# Mutating a nanobody against a deazaflavin-dependent oxidoreductase

The target was a nitroreductase family deazaflavin-dependent oxidoreductase from Actinomycetes.

Target sequence: MSFHKIPNGTRGGRPMPSNPLTHLMMRGMQRLHRWQGDRFQGMDLLYLTTIGAQSGQERHVTISRVADGDGWLVAASYAGAVKNPAWYNNVAAHPDRVWVEFGGEKFRVNVEQLEGEARERAWQKMGTAVPRYFGYEQKTDRTIPVLRLTRATQ

Starting nanobody, numbered sequentially along the chain: EVQLVESGGGVVQPGGSLRLSCAASGFTFSYYFMYWYRQAAGIERELIASISPFGLTAYVDSVKGRFTISRDNSENTMYLQMNSLRAEDTGLYYCASAEPDPGGLNEGGTLYWGQGTLVTVSS

Predicted starting complex, target first:
Amino acid sequence: MSFHKIPNGTRGGRPMPSNPLTHLMMRGMQRLHRWQGDRFQGMDLLYLTTIGAQSGQERHVTISRVADGDGWLVAASYAGAVKNPAWYNNVAAHPDRVWVEFGGEKFRVNVEQLEGEARERAWQKMGTAVPRYFGYEQKTDRTIPVLRLTRATQ
Amino acid sequence: EVQLVESGGGVVQPGGSLRLSCAASGFTFSYYFMYWYRQAAGIERELIASISPFGLTAYVDSVKGRFTISRDNSENTMYLQMNSLRAEDTGLYYCASAEPDPGGLNEGGTLYWGQGTLVTVSS
């Protein structure tokens, strides 16, 4: 199964630069998010595990989810930056090795990248639930990837 | 519109103290990560202290134990208490804030900046 990686754009916002100080603080915040029932500021959360595209090591990201039938919608917004976030690149490199933690259970997910009309419908649903997404869309010419995650049977 | 206004900078002797304030408006202050950066002449802006919405803090080694970041969510204000000031602490101090990115809370966010307040440590 091939995964079609959406390219970086040519125009985009300037998200916070990577910094070891903020990474340390964010690890502490993840523990607090779990304590608070996997919610943050009205957003429902998932804890995503990916395989580093270059390192081959497990990588972890906390991400907002929007329920969609038997699955969840997530978006690689990276605050409207010109580049895709690292976790999206990891998924693109290892699409069959993605896990979520939800409800205290960790399981592998199938990853479907939505395109065309399906992507547009999902994007509208996500932006209605989490309005920040529409603001990020205006900052960049990058097509923000939208993924549908479903629990894998095997 | 997001606005961040720093104040409290000034001239102080080595070993002295200053308290910087950052008054915030245009967003729900309690939701945002808040930061202090500083910039010495000829050097790139450096992140020196951070505070999460829940009050978790982190500091670079050069200020740890001397500087304390804090926030008062009821007053929409962040502070930097600077003690035991040294000549190398001289510079422009910037308040910054970041809205969490739903597409990766630990991958960054939109960063907003204040105008800076000058701190000069000299005898």

Every structure and binding effect described here was computed rather than measured.

Step 1. Tyr35Lys replaced a tyrosine in the nanobody's CDR1 that rested against target Met16. In the prediction, the mutation seemed unfavorable to binding, so the starting design stayed. The lysine only grazed Met16, and binder Gly109 lost its backbone hydrogen bond to the same residue. A flexible, charged side chain was probably a poor substitute for an aromatic ring beside a greasy methionine.

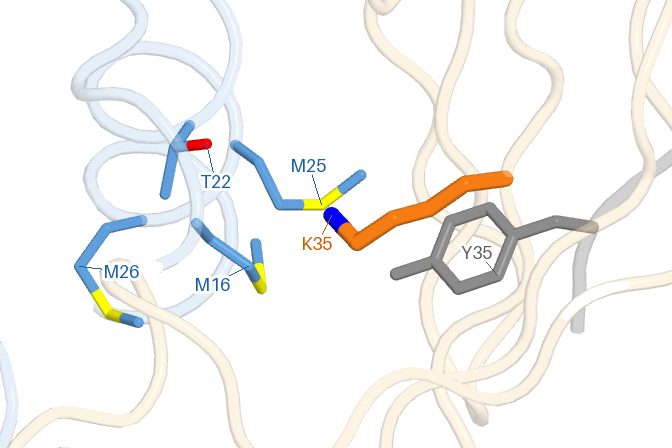
Tyr35Lys, with the old side chain in gray, the new one in orange, and target Met16, Thr22, Met25 and Met26 in blue. In every panel, a dashed line is a polar contact in that particular model; only those that persist from model to model count as bonds in the text.

Step 2. Thr110Arg changed a CDR3 threonine that hydrogen-bonded to target Lys139. The variant was predicted to bind the target worse and was dropped. The hydrogen bond disappeared and the arginine's positive charge sat close to that of Lys139, so an attraction had likely become a repulsion.

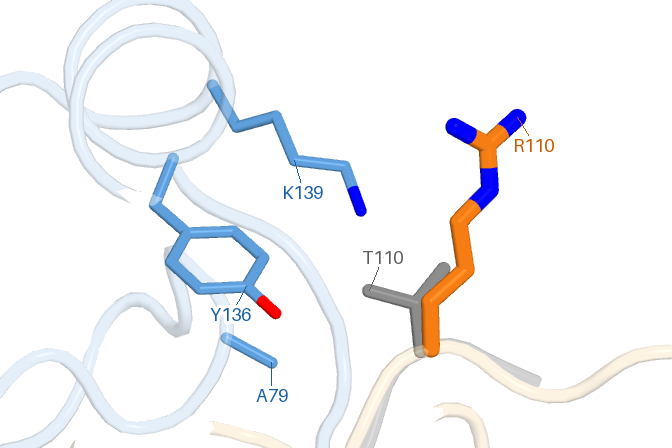
Thr110Arg beside target Ala79, Tyr136 and Lys139.

Step 3. Tyr31Leu altered a CDR1 residue that lay against target Gln41 and hydrogen-bonded to it through the binder backbone. The modeled complex suggested looser binding, and the tyrosine stayed. Leucine still touched Gln41, though without the hydrogen bond in this model. A shorter, purely nonpolar side chain may have been a poorer partner for the polar glutamine.

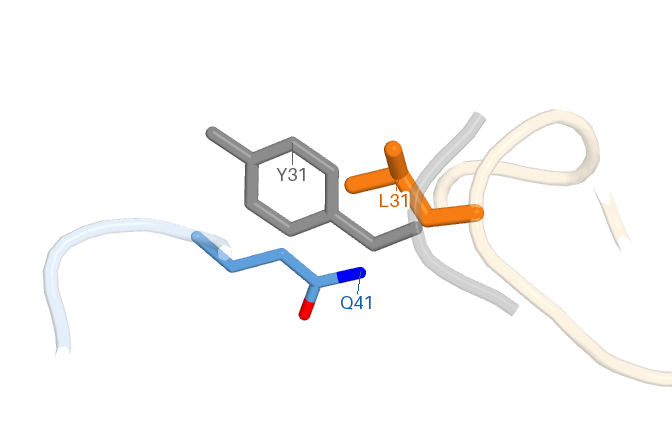
Tyr31Leu next to target Gln41.

Step 4. Ala58Val enlarged a CDR2 residue whose only contact was target Leu21. When modeled, it appeared to enhance binding, and this became the best design so far. Valine reached Leu21, Leu24 and Met25 on a target helix, and binder Leu56 took over from Ser50 in packing against Met25. The two extra methyl groups probably filled hydrophobic space that alanine had left open.

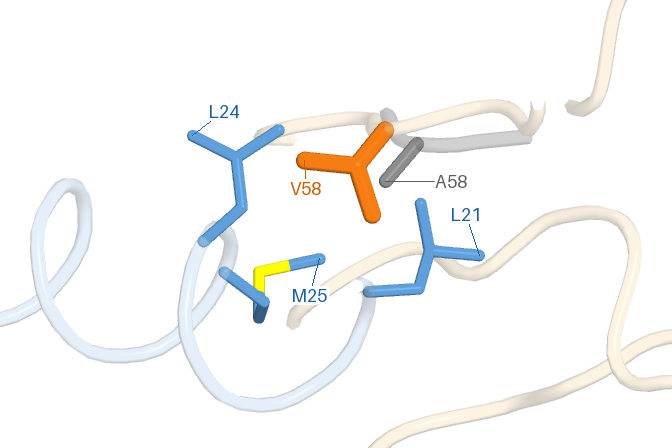
Ala58Val with target Leu21, Leu24 and Met25.

Step 5. Pro53Asn+Leu56Phe changed two CDR2 residues. Pro53 lightly brushed target Phe40 and Gln41, while Leu56 lay along Met25, Gly28, Met29 and Leu32. Placed in the best design so far, the pair was predicted to be highly unfavorable to binding and was discarded. Asn53 leaned on Phe40, and Phe56 kept the helix contacts except Leu32. These modest shifts hardly explained so large a drop. Lost proline rigidity or an ill-fitting ring could have contributed, but neither mutation was tested alone.

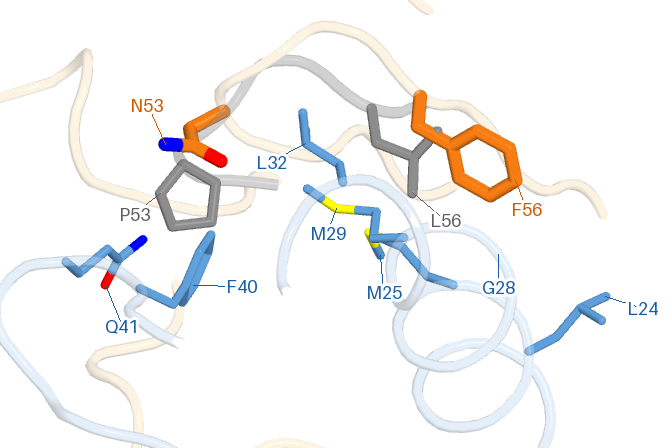
Pro53Asn+Leu56Phe among target Met25, Gly28, Met29, Leu32, Phe40 and Gln41.

Step 6. Glu107Leu removed the charge from a CDR3 residue that, at this stage, sat against target Tyr78. The variant was predicted to bind about as well and was not adopted. Leucine kept the Tyr78 contact and added target Val61, suggesting that the charge was dispensable and that extra hydrophobic contact here bought little.

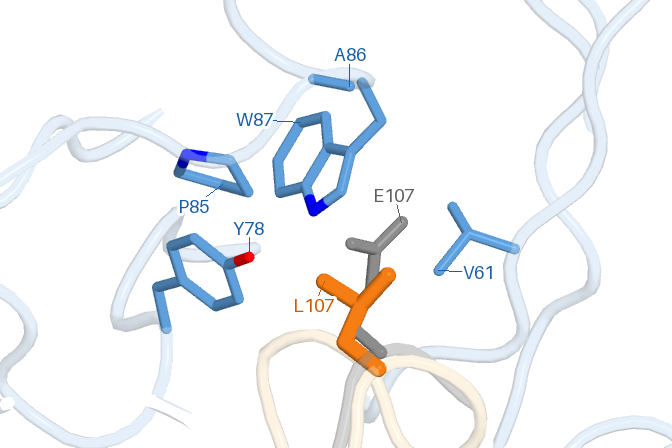
Glu107Leu near target Val61, Tyr78, Pro85 and Trp87.

Step 7. Pro102Met+Gly103Phe altered the middle of CDR3. Pro102 nestled among target Met43, Val130, Arg132, Tyr133 and Tyr136 and shared a backbone hydrogen bond with Ser64, while the Gly103 backbone bonded to target Ser77 and Trp87. The modeled complex pointed to weaker binding, so neither mutation was kept. Phe103 took over much of the proline's pocket, Met102 moved to target His33, Phe40 and Met43, and the hydrogen bonds at both positions vanished. Proline and glycine probably supported a loop shape that the bulkier pair could not reproduce.

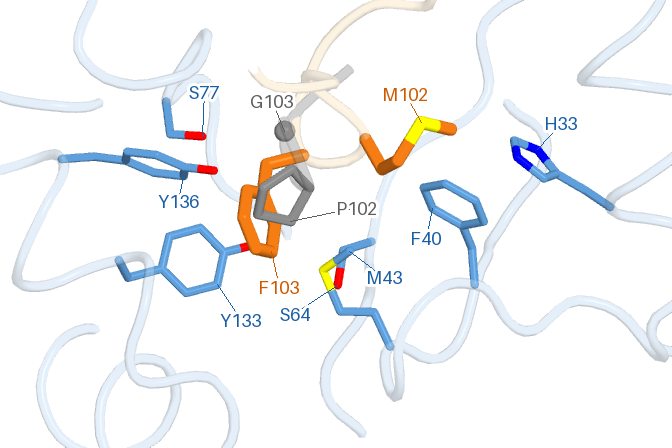
Pro102Met+Gly103Phe with target His33, Phe40, Met43, Ser64, Ser77, Tyr133 and Tyr136.

Step 8. Tyr31Arg+Thr110Ile changed the tyrosine beside target Gln41 and a threonine that by now only skimmed target Arg14. In the model, the pair appeared to strengthen binding, and both mutations joined Val58 in the best design so far. Arg31 kept the Gln41 contacts and added a hydrogen bond to that residue's backbone, despite lying near the like charge of target Arg132. Ile110 settled against target Gly13, Arg14, Pro15, Ala79 and Ala81. Packing across these two target loops was a plausible source of the gain, although the credit could not be divided between the mutations.

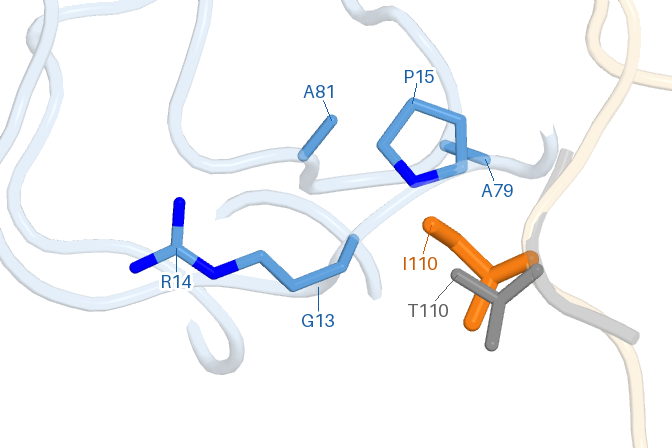
Thr110Ile against target Gly13, Arg14, Pro15, Ala79 and Ala81.

Step 9. Asp101Met replaced a CDR3 aspartate that hydrogen-bonded to target Ser77 and to the backbone of Tyr78 and Ala79, while also packing against the latter two. The computed effect on binding seemed unfavorable, and the aspartate was retained. Methionine kept only the packing against Ala79. A short carboxylate can accept several hydrogen bonds from a loop at once, and hydrophobic contact apparently could not make up for them.

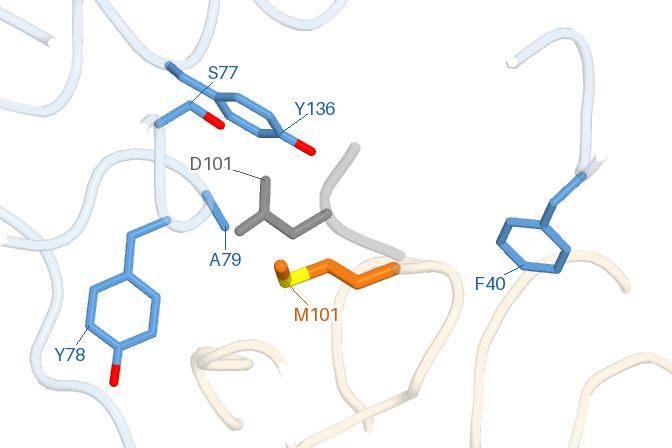
Asp101Met alongside target Ser77, Tyr78 and Ala79.

Step 10. Ile110Tyr swapped out the isoleucine that spanned target Gly13, Arg14, Pro15, Ala79 and Ala81. This variant was expected to bind worse, so isoleucine stayed. Tyrosine made only glancing contact with Arg14 and Ala79, and binder Pro100 lost its backbone hydrogen bond to target Tyr136. The site seemed to suit a compact, branched hydrophobe better than a long, flat ring.

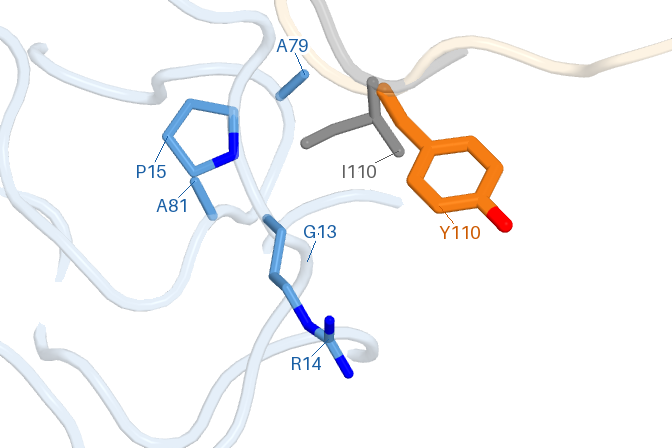
Ile110Tyr with target Gly13, Arg14, Pro15, Ala79 and Ala81.

Step 11. Arg31Leu+Asn106Asp changed the arginine bonded to target Gln41 and a CDR3 asparagine that touched target Met26 and Val61 and hydrogen-bonded to the backbone of His60 and Thr62. The modeled complex suggested much looser binding than the best design so far, and the pair was rejected. Leu31 lost the bond to the Gln41 backbone and Asp106 lost the one to His60, while their other contacts survived. Both mutations removed side-chain hydrogen-bond donors, but this step alone could not show which mattered.

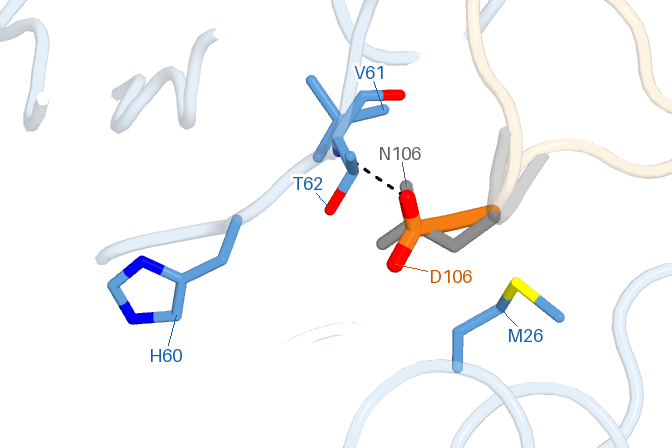
Asn106Asp near target Met26, His60, Val61 and Thr62.

Step 12. Phe54Val shrank a CDR2 residue that was resting on target Leu32 and Phe40. Once modeled, it appeared to improve binding, and it was carried forward in the best design so far. Valine kept Leu32, gave up Phe40 and picked up target Met29. The smaller side chain may have fitted the helix more comfortably, though the exchange of contacts did not by itself explain the gain.

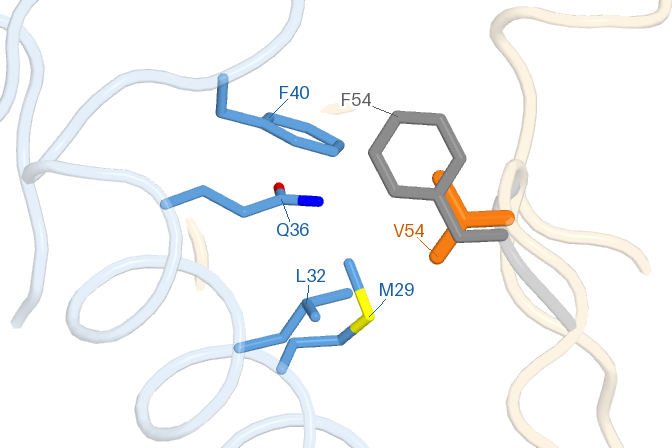
Phe54Val among target Met29, Leu32, Gln36 and Phe40.

Step 13. Asn106Asp, now on its own, replaced the asparagine that touched target Met26 and Val61 and bonded to the His60 and Thr62 backbone. In the prediction it seemed inconsequential for binding, and asparagine stayed. Aspartate lost the His60 bond but gained packing and another hydrogen bond with Thr62, which may have compensated. This suggested that the large loss in step 11 came from Arg31Leu or from the combination.

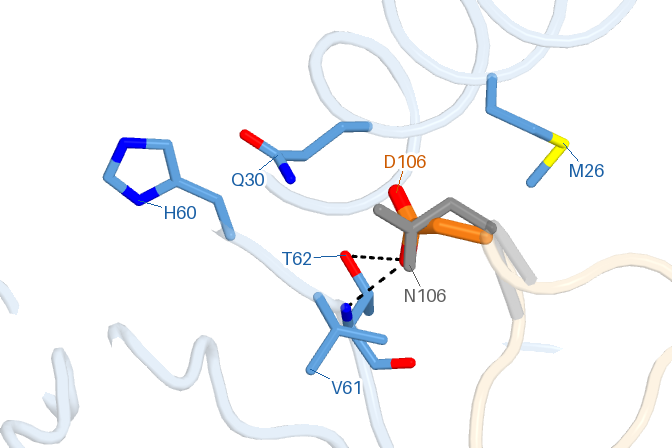
Asn106Asp with target Met26, Gln30, His60, Val61 and Thr62.

Step 14. Val58His replaced the valine seated against target Leu21, Leu24 and Met25. The variant was predicted to bind far worse and was set aside. No reliable model of its complex emerged, so the histidine's contacts were unknown. A larger, polar ring was probably a poor match for a hydrophobic patch that had accommodated alanine and preferred valine.

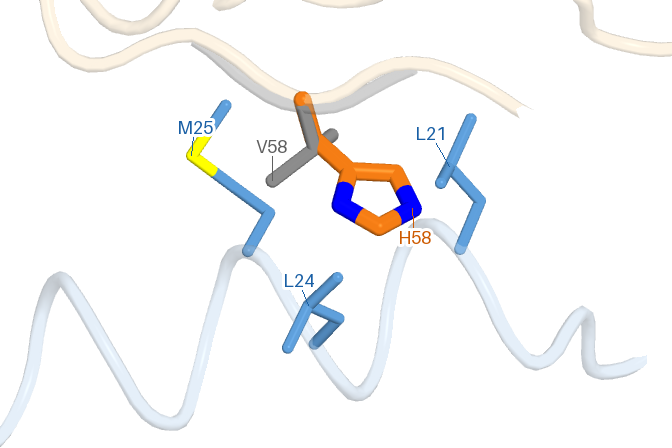
Val58His laid onto the earlier design's pose, beside target Leu21, Leu24 and Met25.

Step 15. Arg31Tyr+Ser50Val changed the arginine that contacted target Gln41 near Arg132, along with a CDR2 serine that scarcely reached target Met25. The modeled complex suggested essentially unchanged binding, and neither mutation was adopted. Tyr31 held on to Gln41 without placing a charge near Arg132, and Val50 packed against target Leu21 and Met25, while binder Leu56 lost contact with Gly28. The two mutations could each have been neutral, or their effects could have canceled.

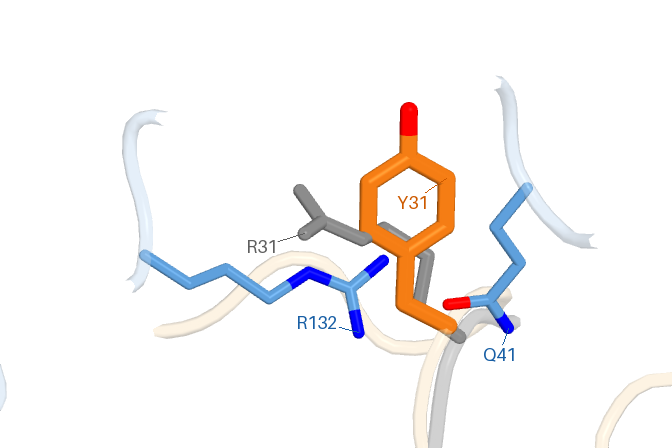
Arg31Tyr next to target Gln41 and Arg132.

Step 16. Tyr59Phe removed the hydroxyl from a CDR2 tyrosine in marginal contact with target Leu21. As modeled, it appeared to leave binding unaffected, and the tyrosine remained. Phenylalanine touched Leu21 just as lightly, so the position was probably too peripheral for the hydroxyl to matter.

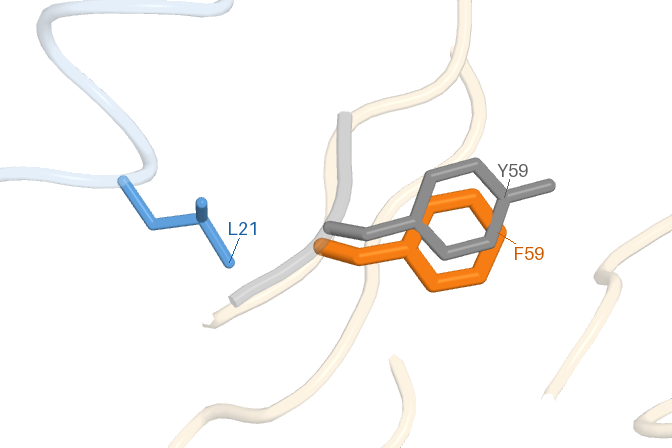
Tyr59Phe beside target Leu21.

The best design overall came from step 12 and carried Tyr31Arg+Phe54Val+Ala58Val+Thr110Ile. It was predicted to bind far better than the starting nanobody, and its interface was modeled with confidence.

Final sequence: EVQLVESGGGVVQPGGSLRLSCAASGFTFSRYFMYWYRQAAGIERELIASISPVGLTVYVDSVKGRFTISRDNSENTMYLQMNSLRAEDTGLYYCASAEPDPGGLNEGGILYWGQGTLVTVSS

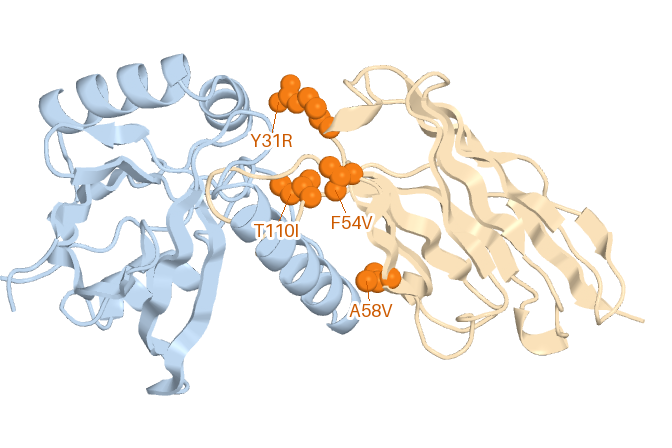
The whole final complex, with the target in pale blue, the binder in pale orange and the side chains that differ from the start as orange spheres.

Taken together, the predictions favored a binder that covered the target helix from Leu21 to Leu32 with hydrophobic side chains. Binder Val54, Leu56 and Val58 did this alongside Phe33 and Leu47. Fit seemed to count for more than size, since valine improved on both a smaller residue at 58 and a larger one at 54.

CDR3 carried most of the remaining modeled interface. The predictions favored Asp101 as a hydrogen-bond acceptor for target Ser77 to Ala79, the Pro102 and Gly103 pair for pocket packing and backbone bonds, and a branched hydrophobe at 110. In CDR1, they preferred tyrosine to lysine at 35 and leaned toward a long side chain with a polar end, arginine or tyrosine, at 31.

The predictions argued against histidine at binder position 58, leucine at 31, methionine at 101, and arginine or tyrosine at 110. They also disfavored both double mutations that removed a loop proline while adding a phenylalanine nearby. Positions 59, 106 and 107 tolerated the single mutations tried, with no predicted gain.